# Side-chain replacements in a minibinder against a Flavobacteriales ferroxidase

The starting design was an 84-residue, three-helix minibinder that lay against the helices of a ferroxidase from Flavobacteriales. All structures and binding outcomes described here were computed, not measured.

Target sequence: MSYLKMNDEEVLPVVVEMNILLADYHVYYQKSRSNHWNIVGRNFFDLHEKFEDMYNDARIKIDEIAERILTLRYHPMSQMEDYLKSSTIKEKAVLKSDRAMVLETLNDHKLLLEQMGKVMEKQKQLPMKELQI

Starting binder sequence: QTFEEIFERAREEVLELAEEEEEEGDDDEEDEDKRIRKAIEALELAQHLIAFSLRPILVGDGDDDDERARRFIRFFEAFMALFR

Folding the sequences together gives this model.
């Protein structure tokens, strides 16, 4: 078993960044739910549905990210306090306008993409491709 | 649709929003509705870019999508500057 697997120390940098991504997604998930609950204004129906689609999608991706961390033989970060401390995405008080909610969400999408870039950067430094074939 | 086509469409939408703001200091409700609809389209594009970027991570593929992510980040920055 162990001789057929990647060295645990070699994958750790990937797992560290994946746990930060997992934390980002948890904060993003709750922010999307908050926006869905609290959205008001003239674009209510469209945005209410969009924020719901977003948090449902986030829930699925949270599970997929956690399962990938388990596949790499590490325990995914699992405490809310740790998510808040590690996430690059920050909670905010309920925003008062649909425009503010959309702009904040766009910035959060940027942060998710930036963190995915960090994961890929670490993943490219590994011989994992040869072991996975 | 390719990732580059989606990214270029998002960039064109941001530029259209910038042109509307430059032409008019009008706070007409219809103009605000147009801006919000474009922002909603940007949210949808961002979710597509996120899905494309996440897939290689989940399967352990080392394919490099960094350039796509960087183009999207520049799009967000341009959009945020114009939309404020």
């Amino acid at each position: 078993m162990s001789y057929l697997k990647m060295n645990d120390e070699e994958v750790l940098p990937v797992v560290v960044e994946m746990n930060i991504l997992l934390a980002d997604y948890h904060v993003y998930y709750q922010k999307s739910r908050s926006n869905h609950w609290n959205i008001v204004g003239r674009n209510f129906f469209d945005l209410h549905e969009k924020f719901e689609d977003m948090y449902n999608d986030a829930r699925i991706k949270i599970d997929e990210i956690a399962e990938r961390i388990l596949t790499l033989r590490y325990h995914p970060m699992s405490q809310m306090e740790d998510y808040l401390k590690s996430s690059t995405i920050k909670e905010k008080a309920v925003l008062k306008s649909d425009r503010a909610m959309v702009l904040e969400t766009l910035n959060d999408h940027k942060l998710l993409l930036e963190q995915m870039g960090k994961v890929m950067e670490k993943q490219k430094q590994l011989p994992m491709k040869e072991l996975q074939i | 649709q390719t990732f580059e086509e989606i990214f270029e469409r998002a960039r064109e939408e941001v530029l259209e929003l910038a042109e509307e703001e430059e032409e008019e200091g009008d706070d007409d409700e219809e103009d605000e509705d147009k801006r919000i609809r474009k922002a909603i389209e940007a949210l949808e594009l961002a979710q597509h870019l996120i899905a494309f970027s996440l897939r290689p991570i989940l399967v352990g593929d080392g394919d490099d999508d960094d350039e796509r992510a960087r183009r999207f980040i520049r799009f967000f920055e341009a959009f945020m500057a114009l939309f404020r």

Binder helix 2 made most of the contacts. Its acidic start paired with the target's Arg42 and Arg99, while its Ile50, Leu54 and Ile57 gathered around the target's Met116. Helix 3 covered the target's Leu103, Leu106, Lys110 and Leu113. Each candidate was built on the running best and compared with it.

## Helices 2 and 3

The first candidate combined I57Q and F72L and was predicted to destabilize the complex severely. Binder Ile57 had packed against the target's Met18, Met116, Val119 and Met120, and binder Phe72 against Leu113. A polar amide probably suited the methionine-rich patch poorly, but no reliable pose emerged and the replacements could not be separated.

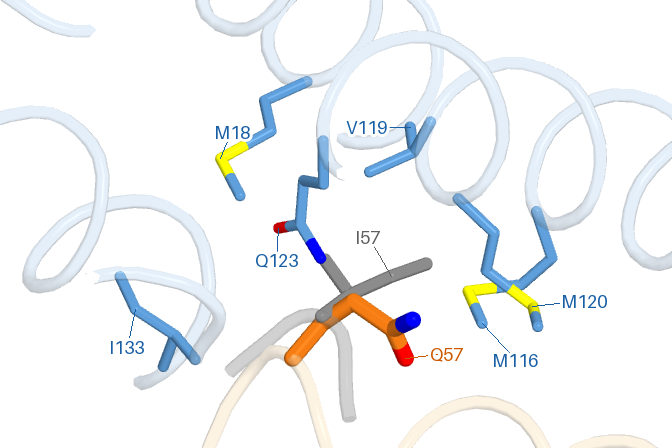
I57Q beside target Met18, Met116, Val119 and Met120, with the old side chain gray, the new one orange and target residues blue. In every panel, a dashed line is a polar contact in that particular model; the text goes by what most predictions agree on, which may be fewer bonds.

With A51D, predicted stability was essentially unchanged. The helix 2 alanine had only grazed the target's Lys61. Aspartate formed a salt bridge with that lysine but also approached the target's Asp57, so attraction and repulsion may have cancelled.

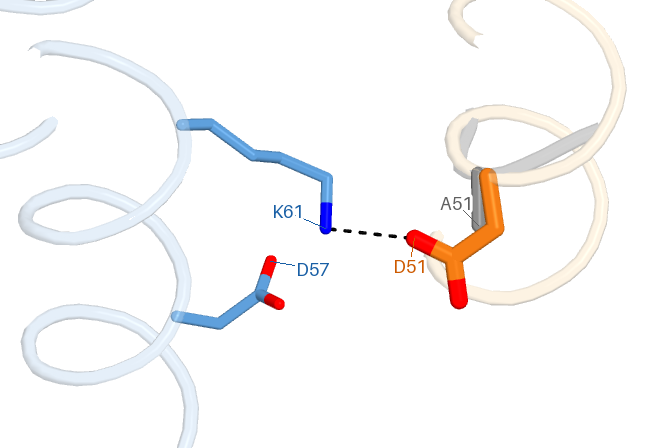
A51D with target Asp57 and Lys61.

Together, D63I, F72Q and F76W were predicted to be neutral. In the binder's loop, Ile63 packed on the target's Met120, which aspartate had scarcely reached. The two new helix 3 residues lost the phenylalanines' contacts with target Leu106, Lys110 and Leu113. Either those contacts mattered little or gains elsewhere offset them.

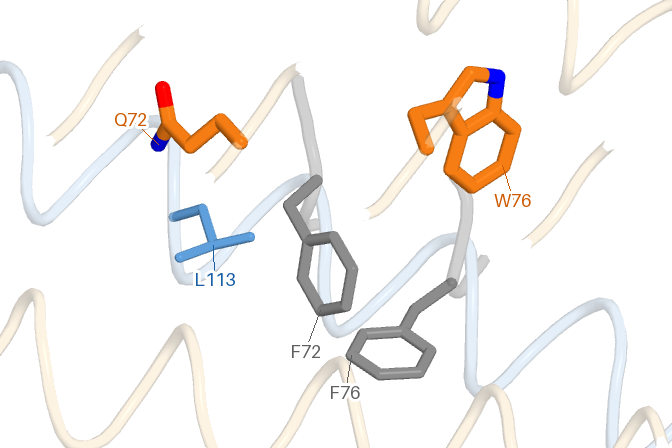
F76W and F72Q near target Leu113, with the old binder laid onto the new pose.

The combination of E29D, Q47R and L58Y was predicted to destabilize the complex greatly. These helix 2 positions had supplied a salt bridge to the target's Arg42, packing on Met54, and packing on Glu64 and Ile65, respectively. The larger arginine or tyrosine may have fitted badly, but without a dependable pose the cause remained open.

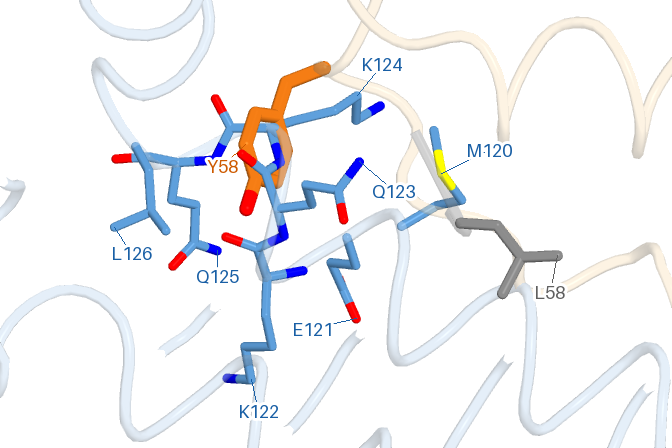
L58Y with target residues Met120 through Leu126, the variant laid onto the earlier design's pose.

A candidate carrying A46E, R55E and F83G left predicted stability about level. Binder Glu46 kept alanine's packing on the target's His109 and added a hydrogen bond, while position 55 made no lasting contact in either form. Glycine at the end of helix 3 gave up contacts with target Arg99 and Leu103, perhaps cancelling any gain. The starting design remained the running best.

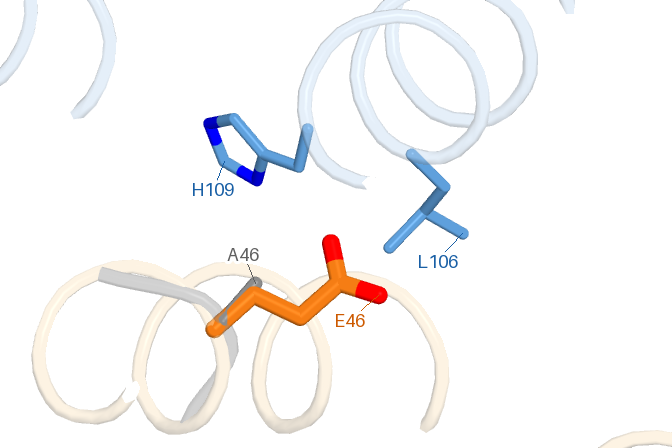
A46E with target Leu106 and His109.

## The loop after helix 2 and the flanking helical contacts

The pair E21L and D61P was predicted to stabilize the complex and became the running best. Binder Leu21, unlike the glutamate, engaged the target's Arg99, Val102 and Leu103. In the loop, Pro61 exchanged aspartate's backbone hydrogen bond to target Gln123 for one to Gln132, and packed on Met128 and Leu131. The pose shifted, bringing more of helix 1 against the target. Both replacements put nonpolar side chains on nonpolar surfaces, so either could have contributed.

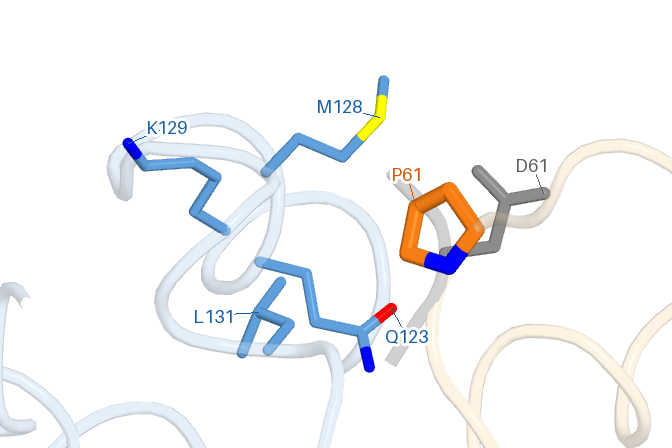
D61P with target Gln123, Met128, Lys129 and Leu131.

Introducing D33P and R37P was predicted to destabilize the complex. Binder position 33 lost its salt bridge to the target's Arg42, as did nearby Glu29, and position 37 lost a faint contact with target Asn43. Proline lacks a backbone amide hydrogen, so two of them may also have distorted helix 2.

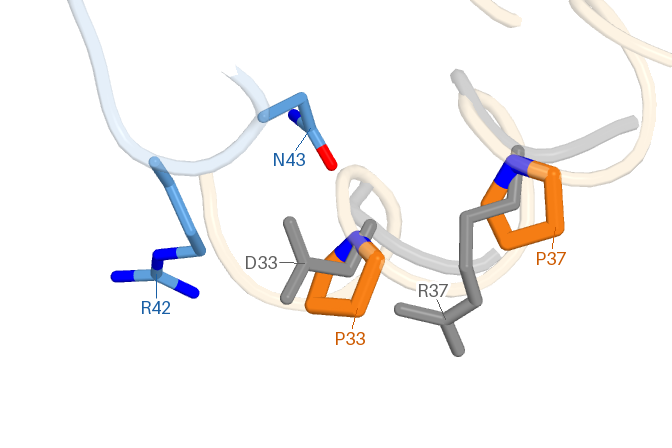
D33P and R37P with target Arg42 and Asn43.

G62R alone was predicted to stabilize the complex and was carried forward. The loop glycine had hardly reached the target's Gln132, whereas arginine packed against it. That added reach plausibly helped, although contacts also changed elsewhere: binder Ile40 gained the target's Val102, while binder Leu21 left Val102 and Leu103.

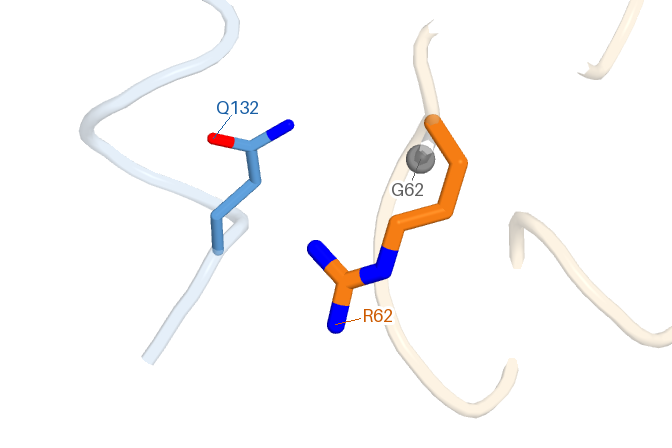
G62R with target Gln132.

## The nonpolar face and its margins

For L49K with R62K, the prediction was a large destabilization. Binder Leu49, on helix 2, had packed on the target's Leu113, which lysine only brushed, and Lys62 failed to hold target Gln132. A charge beside a leucine and the loss of arginine's broad guanidinium group were both plausible costs.

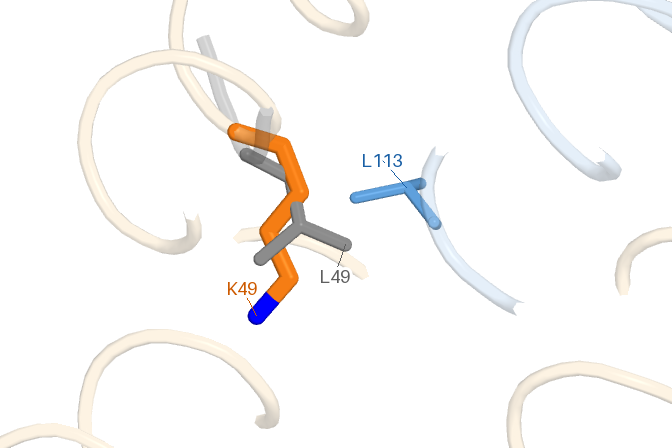
L49K with target Leu113.

The single replacement L54A was predicted to destabilize the complex sharply. Leucine had spanned the target's Lys61 and Met116, but alanine reached only Lys61. Since nothing else was replaced, this suggested that helix 2 needed nonpolar bulk here to cover the methionine.

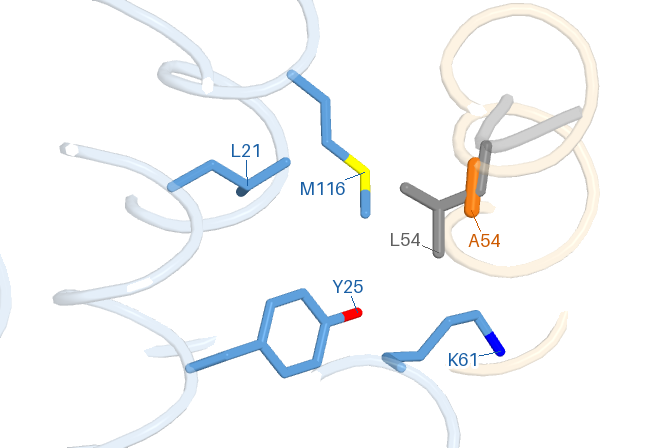
L54A with target Leu21, Tyr25, Lys61 and Met116.

At the binder's amino terminus, Q1M and F3M made no appreciable difference to predicted stability. Position 1 stayed clear of the target, and Met3 only skimmed the target's Met120, on which phenylalanine had packed. That peripheral contact appeared dispensable.

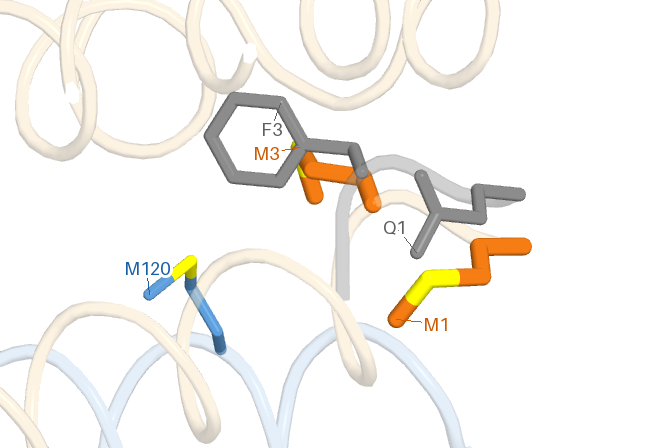
F3M and Q1M with target Met120.

Combining E44D, L58M and P61G was predicted to destabilize the complex markedly. Binder Asp44 kept the salt bridge to target Lys50, and Met58 kept target Glu64 and Ile65 while adding Arg68. Gly61, however, lost target Met128, Leu131 and Gln132, its backbone bonding to Gln123 as the pose shifted. Losing proline's packing and rigidity was the likeliest explanation, though it was not tested alone.

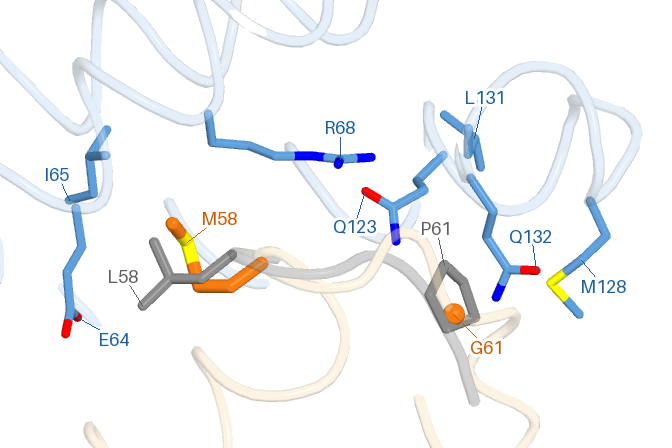
L58M and P61G with target Glu64, Ile65, Arg68, Gln123, Met128, Leu131 and Gln132.

I50M was predicted to neither stabilize nor destabilize the complex. Methionine packed on the same target residues as isoleucine: His109, Leu112, Leu113 and Met116. This central site apparently accepted either nonpolar shape.

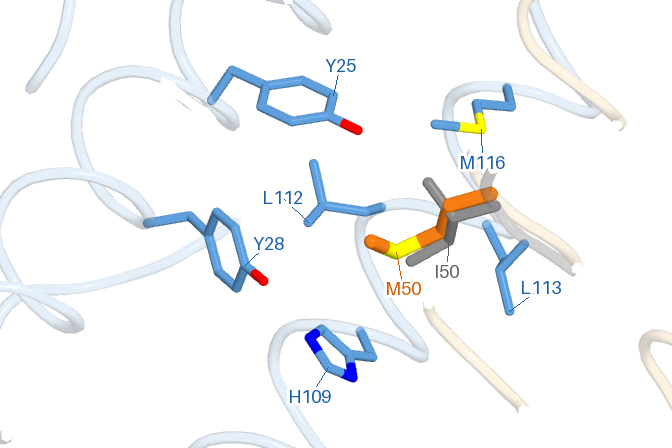
I50M with target Tyr25, Tyr28, His109, Leu112, Leu113 and Met116.

Pairing L49A with L58K was predicted to destabilize the complex. Binder Ala49 lost the target's Leu113, and Lys58 left target Glu64 and Ile65 to graze Ile133 in a shifted pose. Both leucines' packing thus disappeared, and their separate shares were unknown.

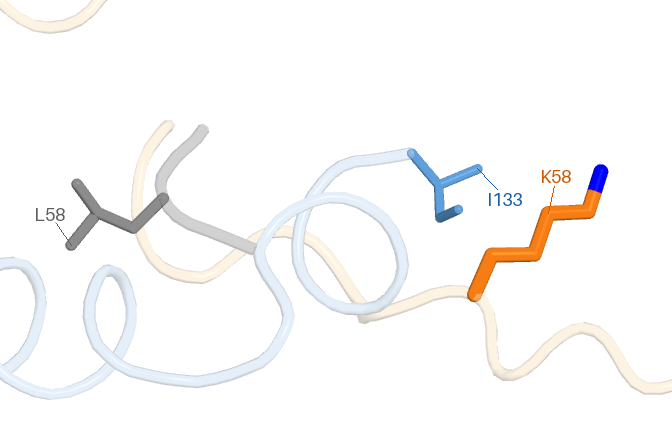
L58K near target Ile133, with the old binder laid onto the new pose.

## The start and middle of helix 2

On its own, E29D left predicted stability much as it was. The shorter aspartate lost the salt bridge to the target's Arg42, which therefore seemed to contribute little. This pointed toward Q47R or L58Y in the earlier candidate containing E29D, although the background differed.

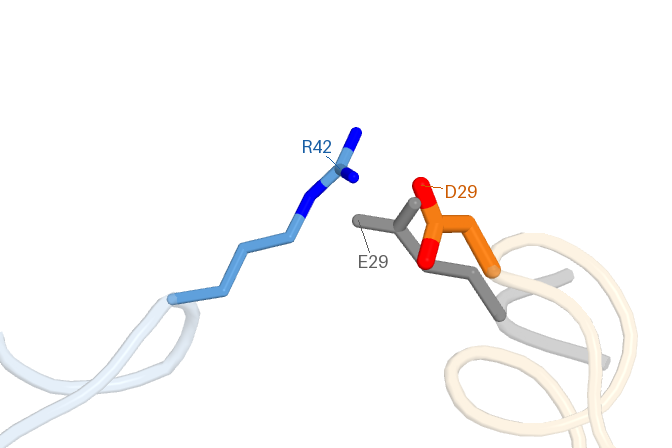
E29D with target Arg42.

The set V14I, D33E and L43A was predicted to stabilize the complex and became the running best. On helix 1, Ile14 lightly touched target Leu106 and Lys110 as well as Leu113, which valine had grazed. Binder Glu33 traded a salt bridge with target Arg42 for packing on it and a hydrogen bond to Asn43. Binder Ala43 gave up leucine's packing on target Val102, Thr105, Leu106 and His109, but formed a backbone hydrogen bond to His109. A smaller residue may have let the helix settle, though no replacement was isolated.

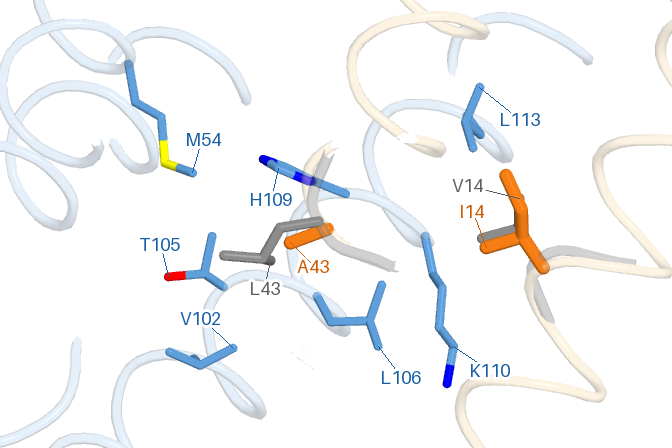
L43A and V14I with target Met54, Val102, Thr105, Leu106, His109, Lys110 and Leu113.

## What the target asks of a binder

That candidate was the best overall, carrying V14I, E21L, D33E, L43A, D61P and G62R. Its predicted complex was far more stable than the starting one, with a confidently modelled interface formed by helices 1 and 2 and the following loop.

Best binder sequence: QTFEEIFERAREEILELAEELEEEGDDDEEDEEKRIRKAIEAAELAQHLIAFSLRPILVGPRDDDDERARRFIRFFEAFMALFR

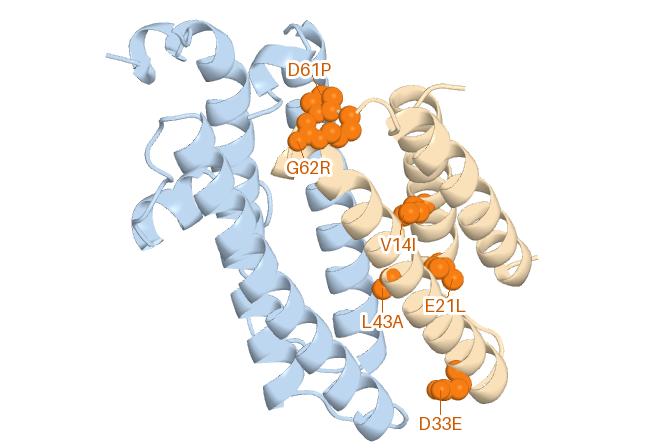
The whole final complex, with the target pale blue, the binder pale orange and side chains that differ from the start as orange spheres.

The predictions favored nonpolar coverage of the target's Leu113, Met116 and Met120. The clearest evidence was for leucine at binder position 54, while position 50 accepted isoleucine or methionine. Support for Leu49, Ile57 and Leu58 came only from combined replacements. In the loop, the predictions favored Arg62 against target Gln132 and, less directly, Pro61 against target Met128 and Leu131. Binder Glu32, Arg37 and Glu44 paired with target Arg99, Asp46 and Lys50, although gaining or losing a single salt bridge elsewhere changed little.

The predictions argued against shrinking binder Leu54 to alanine and, more tentatively, against polar or charged residues at 49, 57 and 58, glycine at 61, and prolines at 33 and 37 within helix 2.